Engineer: The target is a DUF429 domain-containing protein from Halobacteriales.

Target sequence: MTAAPDTAVAVGVDWGSNGWVTAVRDADGWDARLHPSLLPVWHAHRGAASVLVDIPIGLPERGRRACDVRAREVLGSQRRRVFLAPPHAALNAPTYAAAKRRVEARTDGSLTTQTWNVLPQVRDADVLLAEHPDAHGVVREAHPEVCFAGLGDGPIAPAKTDDEDVEARLDVLDRHGDAREAYERLVAERIDDPPAHGRRFRAGNRDDLLDAMGLAVTG

Starting minibinder sequence: SPDLTRTRIIRVTAPDGRELEAVLTSQDLRDPDVPKTVVLGVVDRNHEVFLFRAEVLRNRATLLEEIA

Folding the sequences together gives this model.
């Protein structure tokens, strides 16, 4: 049998404000990297069965995407973790005011600053898929909180502390592999003791790494 | 113009002559008439990935040194 599904490479990708955090599991185990853009992510993982990215892919001409609405329904009380992706016309607007006007002209809603602030990442994916159409179908959108809900027993309840949030997510991931040991190792090796060279992880990237691992397990 | 700030894929030549591909993001292209030093993820024809320190001006980049 050729590379069976249990040996197929799945990659999870999450934006960490200082770059795209990638998590990959292959025959050698887990690894994580930080990239300034999605182009190197695609090229590094061209052979992957999936590259799941926490960013809107495929923006509508008008209105809201049904997938955003459904993701909010799945998350229930945590629906604010999913923003409504704007129409494509807003993507390359030169200012927030211009982007907001384009959304208001094409939907019954508006554009939040939260959504505006992630449009650069949406453009990164849009440019990648325009220039590398062979990435279509492999590089796909997914939302980490929805993925964790599917991997576990529904949406993860909010915890009172950050450590409890991490533990709840690791409990879900460990149902599907050796994720806890890998996470602890990667945190120690990449985040707590970053390489002397290259693009550096920060302490805030712990959440991004965990999200990227959830995406990779889902893939 | 607005075109100068639009995220794009560009072709660049490394100091050693290698022909590479990189993305200039909206952040890299902000204030296009002011040169900025940034870190770019670049890719060669063999799909090898590198990091370079680069100077960006308008929609062009000059690769300065490889980081890792």
């Amino acid at each position: 049998m050729t590379a069976a599904p249990d040996t197929a490479v799945a990659v999870g990708v999450d934006w960490g404000s200082n770059g795209w955090v990638t998590a990959v599991r292959d025959a050698d185990g887990w690894d994580a990297r930080l990239h300034p853009s999605l182009l190197p992510v695609w090229h590094a993982h061209r052979g992957a069965a999936s590259v799941l990215v926490d960013i809107p892919i495929g923006l509508p001409e008008r209105g809201r995407r049904a997938c955003d609405v459904r993701a909010r329904e799945v998350l229930g009380s945590q629906r604010r973790r999913v923003f409504l992706a704007p129409p494509h016309a807003a993507l390359n607007a030169p200012t927030y005011a211009a982007a907001k006007r384009r959304v208001e002209a094409r939907t019954d809603g508006s554009l939040t600053t939260q959504t505006w602030n992630v449009l650069p990442q949406v453009r990164d994916a849009d440019v990648l898929l325009a220039e590398h159409p062979d990435a279509h179908g492999v590089v796909r959108e997914a939302h980490p909180e929805v993925c964790f809900a599917g991997l576990g027993d529904g949406p993860i309840a909010p915890a009172k502390t950050d450590d409890e949030d991490v533990e709840a997510r690791l409990d879900v991931l460990d149902r599907h592999g050796d994720a806890r040991e890998a996470y602890e190792r990667l945190v120690a090796e990449r985040i707590d003791d970053p390489p002397a060279h290259g693009r550096r992880f920060r302490a805030g990237n712990r959440d991004d790494l965990l999200d990227a691992m959830g995406l990779a397990v889902t893939g | 113009s607005p075109d100068l700030t639009r995220t794009r894929i560009i072709r660049v030549t490394a100091p050693d002559g290698r022909e590479l591909e990189a993305v200039l993001t909206s952040q890299d292209l902000r204030d296009p008439d002011v040169p900025k030093t940034v870190v770019l993820g670049v890719v060669d024809r063999n799909h090898e990935v590198f990091l370079f320190r680069a100077e960006v001006l308008r929609n062009r980049a000059t690769l300065l040194e490889e980081i890792a």

Analyst: All structures here are predicted, and the outcomes are scored from those models rather than measured.

Engineer: What happens with binder Leu51 to Tyr, in strand 4?

Analyst: The variant is far superior by the score and becomes the parent. Leucine lies against target Pro36, Gly198 and Arg199, whereas tyrosine hydrogen bonds to target His35 and rests against His197. The binder's tail also gains contacts with that His197, including a backbone hydrogen bond from Ala68. A ring with a polar tip seems well suited to bridging the two histidines.

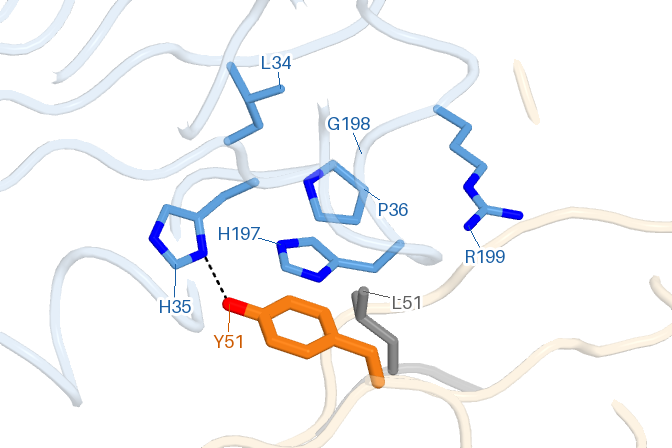
Leu51 to Tyr near target His35, Pro36 and His197, with the old side chain gray, the new one orange and target residues blue. Dashes in these pictures mark polar contacts in a single prediction; a bond that most other predictions lack is treated as absent in the text.

Engineer: And changing that Tyr51 to Arg?

Analyst: By the score it is far inferior, so tyrosine stays. The parent's contacts with target His35 and His197 give way to a complex that cannot be modelled reliably. A flexible, charged chain may be a poor substitute for the ring.

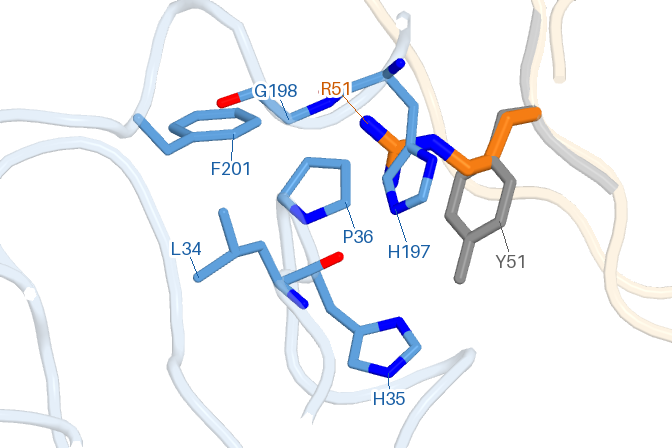
Tyr51 to Arg, overlaid on the parent's pose, near target His35, Pro36 and His197.

Engineer: What about binder Arg53 to Glu in strand 4, together with Ala68 to Asp at the C-terminus?

Analyst: That pair is superior by the score, and both carry forward. Position 53 has no steady target contact before or after, and position 68 keeps the same backbone hydrogen bonds to target His197. The contacts don't explain the gain, and neither mutation can be credited alone.

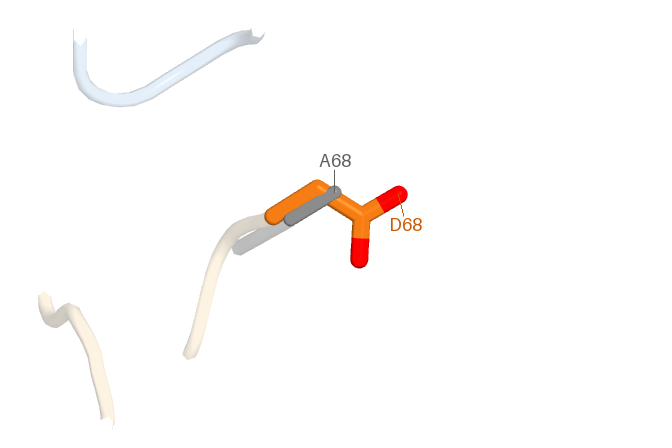
Ala68 to Asp, with no target residue near enough to be drawn.

Engineer: How does binder His47 to Asn, in strand 4, fare?

Analyst: It scores as far inferior to the parent. Asparagine keeps the hydrogen bond to target His43 and the contact with Arg46, but no longer nestles against His43 as histidine does. The hydrogen bond alone is apparently not enough.

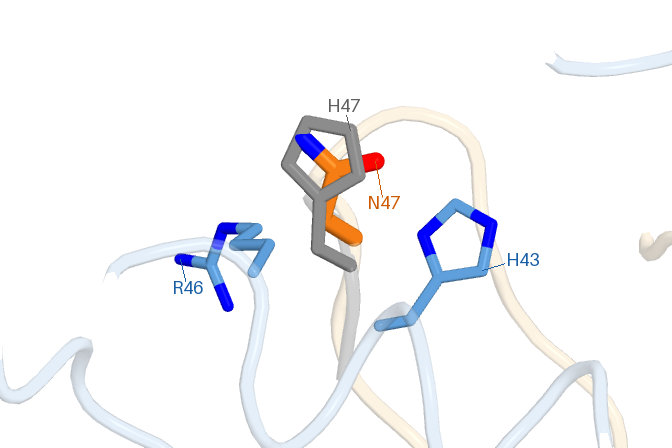
His47 to Asn beside target His43 and Arg46.

Engineer: Suppose the binder's loops take Pro35 to Ala and Ile67 to Leu.

Analyst: The result is far inferior by the score. Position 35 has no steady target contact either way, but leucine loses isoleucine's contacts with target Ala196 and His197. The binder shifts, and its Arg6, Ser26 and Asp68 lose links to target Asn92, Arg123 and His197, respectively. Either a looser loop or a reshaped tail could be responsible.

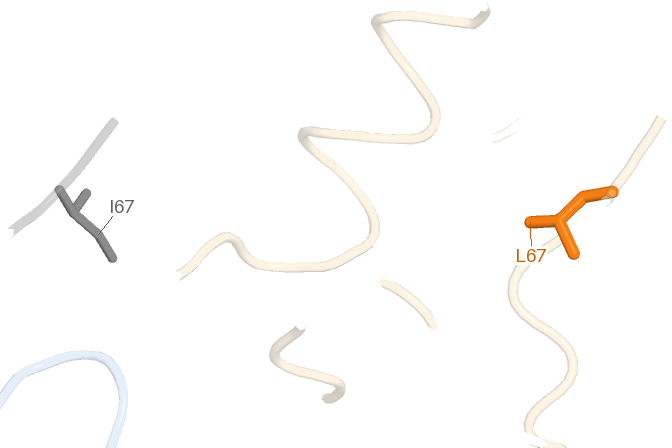
Ile67 to Leu, with the parent overlaid on the new pose and no target residue near enough to be drawn.

Engineer: What does binder Gly41 to Val do in strand 3?

Analyst: It makes the design far inferior by the score. Glycine only grazes target Pro36, Ser37 and Pro40, and with valine the binder's placement becomes uncertain. The strand probably passes too close to the target to fit a branched side chain.

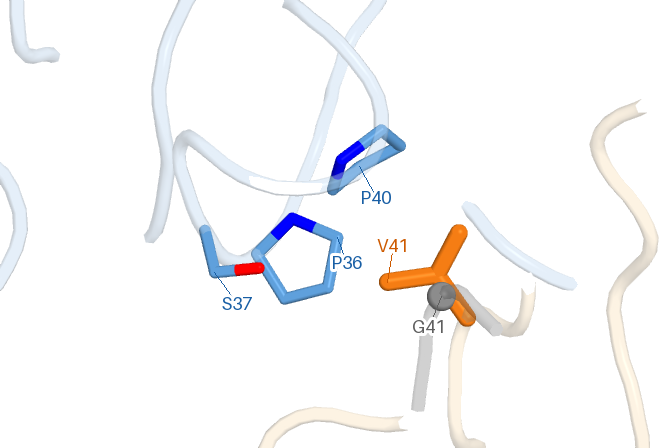
Gly41 to Val near target Pro36, Ser37 and Pro40.

Engineer: And Gly41 to Phe?

Analyst: Also far inferior by the score. An aromatic ring could in principle stack on the target prolines that glycine skims, but no dependable arrangement emerges, which again suggests too little room.

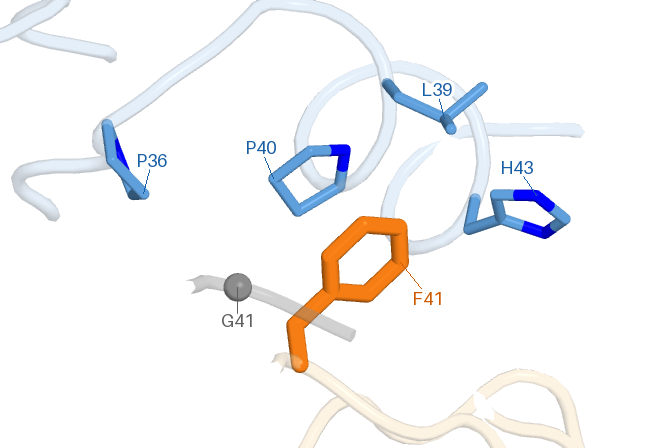
Gly41 to Phe near target Pro36, Leu39, Pro40 and His43.

Engineer: On the same binder strand, what about Val39 to Glu?

Analyst: The score rates it far inferior. Valine touches target His197, while glutamate turns to Gly198 and Arg199, forming a salt bridge with the arginine and a hydrogen bond to its backbone. Binder Val49 gains target Ala44, but binder Tyr51, Ile67 and Asp68 each lose a contact with target Ala196 or His197. The new bonds seem not to repay the disruption of that cluster.

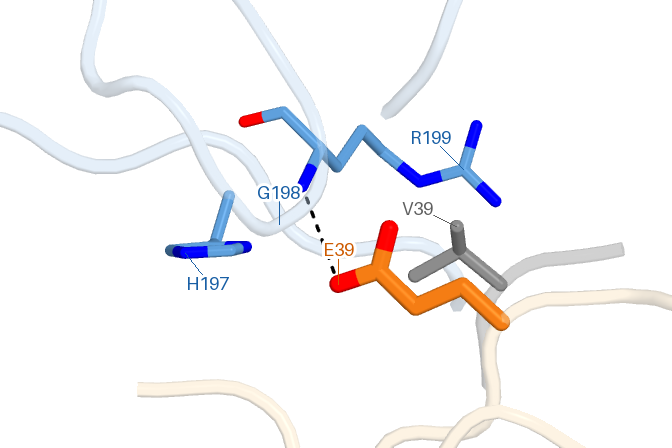
Val39 to Glu beside target His197, Gly198 and Arg199.

Engineer: How about binder Gly41 to Trp?

Analyst: This variant is far inferior by the score, and glycine stays. Its light contact with target Pro36, Ser37 and Pro40 is replaced by an unreliable pose, consistent with the crowding inferred for valine and phenylalanine.

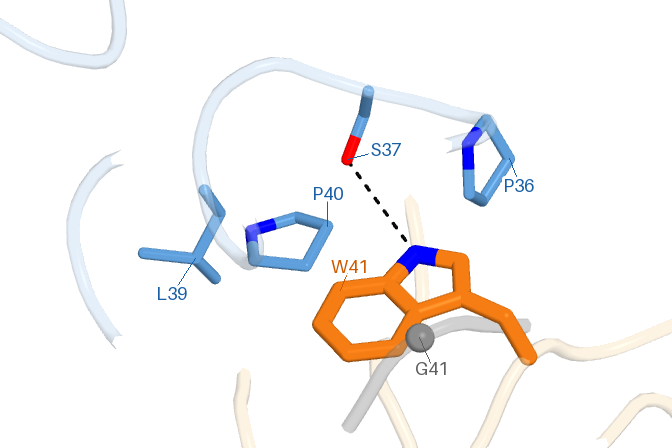
Gly41 to Trp near target Pro36, Ser37, Leu39 and Pro40.

Engineer: What comes of binder Ile9 to Thr in strand 1, plus Leu40 to Tyr in strand 3?

Analyst: Together they are far inferior by the score. In the parent, Ile9 lies against target Val127 and Glu131, and Leu40 brushes target Pro36. The variant cannot be placed with confidence. Lost hydrophobic surface at 9 or added bulk at 40 might explain it, but the effects aren't separable.

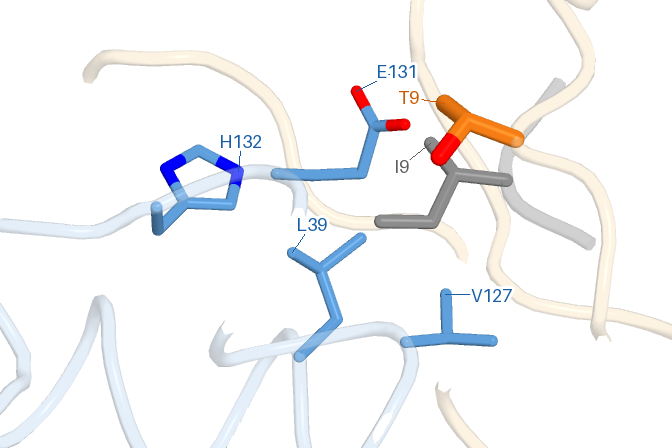
Ile9 to Thr, overlaid on the parent's pose, near target Leu39, Val127, Glu131 and His132.

Engineer: And binder His47 to Tyr?

Analyst: By the score, that is far inferior. Histidine fits against target His43 and Arg46, whereas tyrosine yields no trustworthy complex. Its longer ring system may be too large for the site.

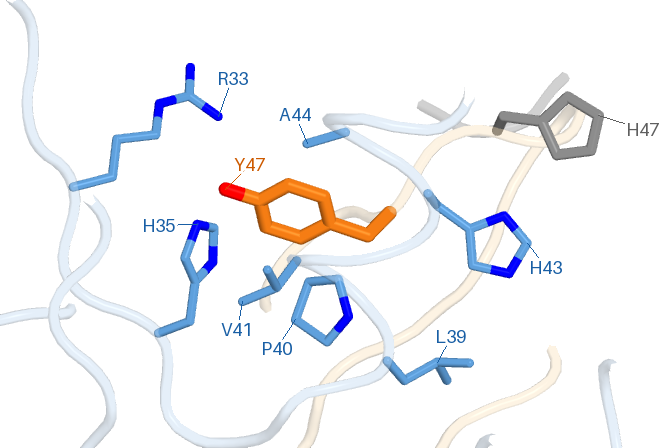
His47 to Tyr, overlaid on the parent's pose, near target Pro40, His43 and Ala44.

Engineer: What about binder Val23 to Met, in strand 2?

Analyst: It is superior by the score and becomes the parent. Methionine keeps valine's contacts with target Ser37 and Leu39 and extends to Leu128. Binder Thr7 gains a hydrogen bond to target Asp124, and binder Thr25 meets target Ser37, although binder Asp68 loses its backbone hydrogen bonds to target His197. A longer, flexible chain probably fills the space between the target's helices better.

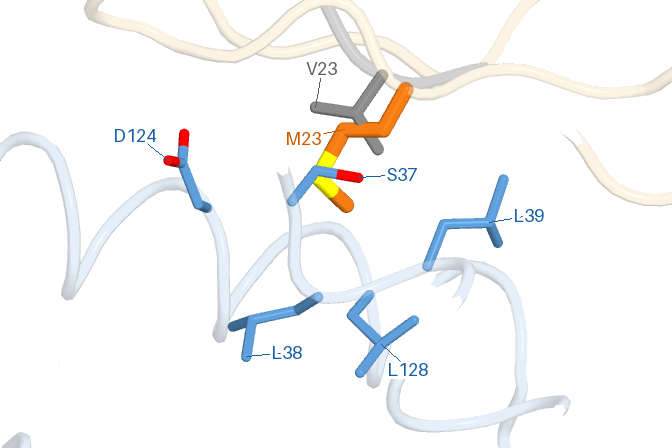
Val23 to Met among target Ser37, Leu39, Asp124 and Leu128.

Engineer: How does binder Leu40 to Arg compare?

Analyst: It is far inferior to the parent by the score, with no settled placement. Leucine makes only glancing contact with target Pro36, so the contacts explain little. It may support the binder's own fold, or the new charge may sit poorly near target Arg199.

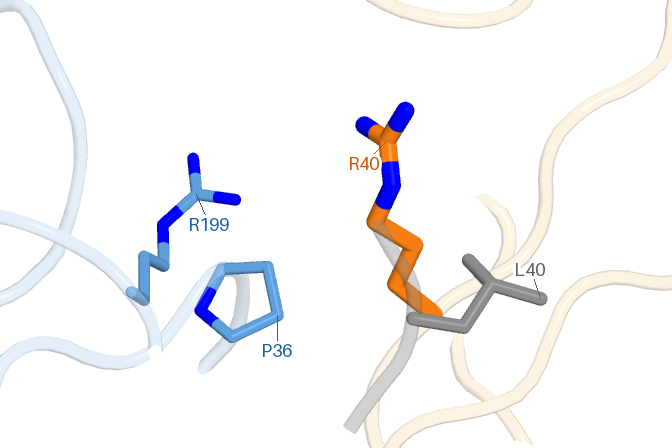
Leu40 to Arg near target Pro36 and Arg199.

Engineer: Suppose binder Met23 to Gln comes with Glu48 to Arg in strand 4.

Analyst: The two leave the score about level, so the parent stays. Glutamine retains target Ser37 and Leu39, loses Leu128, and hydrogen bonds to the backbone of Leu39 and Asp124. Position 48 has no steady target contact either way. Elsewhere, binder Ile9 picks up target Leu128, among other gains, while binder Val39 loses target His197. Reach may matter more than hydrophobicity at 23, though the paired mutation leaves that uncertain.

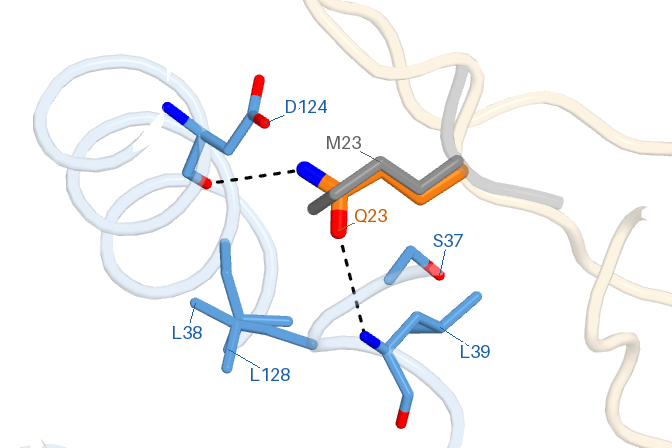
Met23 to Gln among target Ser37, Leu39, Asp124 and Leu128.

Engineer: And binder Glu48 to Arg with Val38 to Pro, in strand 3?

Analyst: That combination is far inferior by the score and cannot be positioned reliably. In the parent, Val38 just skims target Arg200 and Glu48 has no steady target partner. Since Arg48 is tolerated in the previous variant, proline is the likelier cause, perhaps because it disrupts the strand's backbone hydrogen bonding.

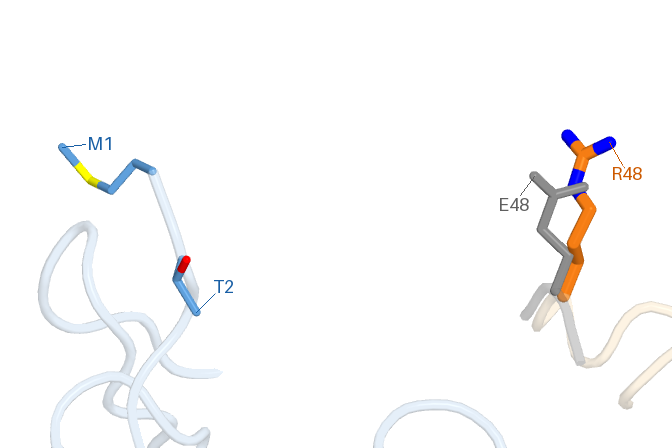
Glu48 to Arg with target Met1 and Thr2.

Engineer: What happens with binder His47 to Asp?

Analyst: It is comparable by the score, and histidine is retained. Aspartate preserves the hydrogen bond to target His43, stays snug against His43 and Arg46, and adds a salt bridge to Arg46. Other contacts trade off: binder Tyr51 gains a hydrogen bond to target Arg33, for example, while binder Asp68 loses one to target His197. The preserved fit and complementary charge may be why aspartate is tolerated where asparagine is not.

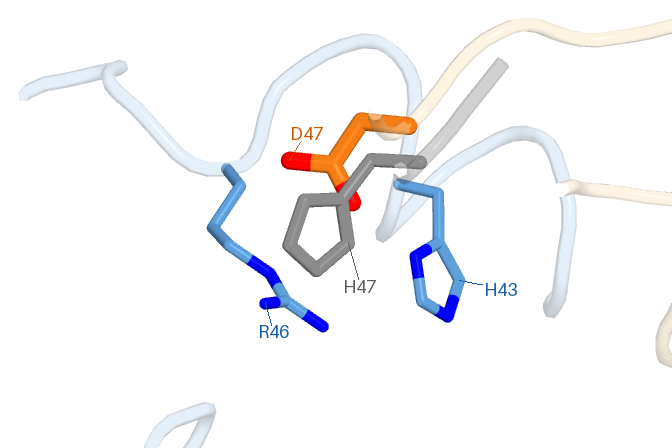
His47 to Asp beside target His43 and Arg46.

Engineer: Which design is best overall?

Analyst: The one carrying Leu51 to Tyr, Arg53 to Glu, Ala68 to Asp and Val23 to Met. It is far superior to the start by the score, and its interface is predicted with confidence.

Final sequence: SPDLTRTRIIRVTAPDGRELEAMLTSQDLRDPDVPKTVVLGVVDRNHEVFYFEAEVLRNRATLLEEID

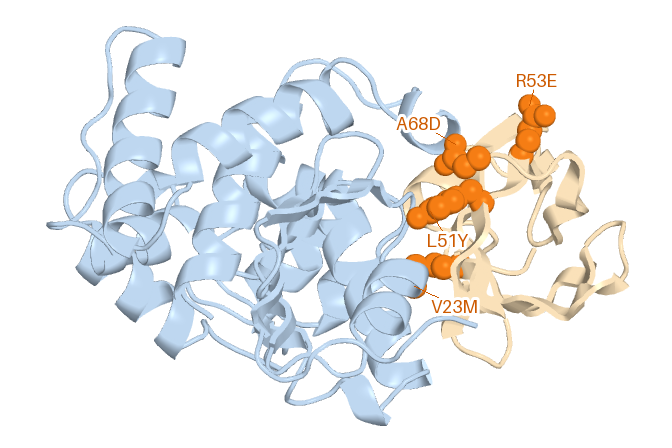
The final complex, with the target pale blue, the binder pale orange and side chains that differ from the start as orange spheres.

Engineer: What does this target want from a binder?

Analyst: The predictions favor tyrosine at binder position 51, spanning target His35 and His197, with binder Val39, Ile67 and Asp68 gathered around that His197. Glu53 and Asp68 are favored as a pair. At binder 23 they favor a long, flexible chain such as methionine reaching past target Leu39, and at binder 47 a histidine or aspartate fitted against target His43 and Arg46. In the final model, binder Thr7 and Ser26 also hydrogen bond to target Asp124, while binder Val43 and Val49 cover target Leu39 and Pro40.

The predictions disfavor replacing binder Gly41 with anything bulky, and they go against arginine at 40 or 51, asparagine or tyrosine at 47, and probably proline within strand 3. Glutamate at 39 shows that even a new salt bridge can accompany weaker predicted binding when the surrounding contacts are lost.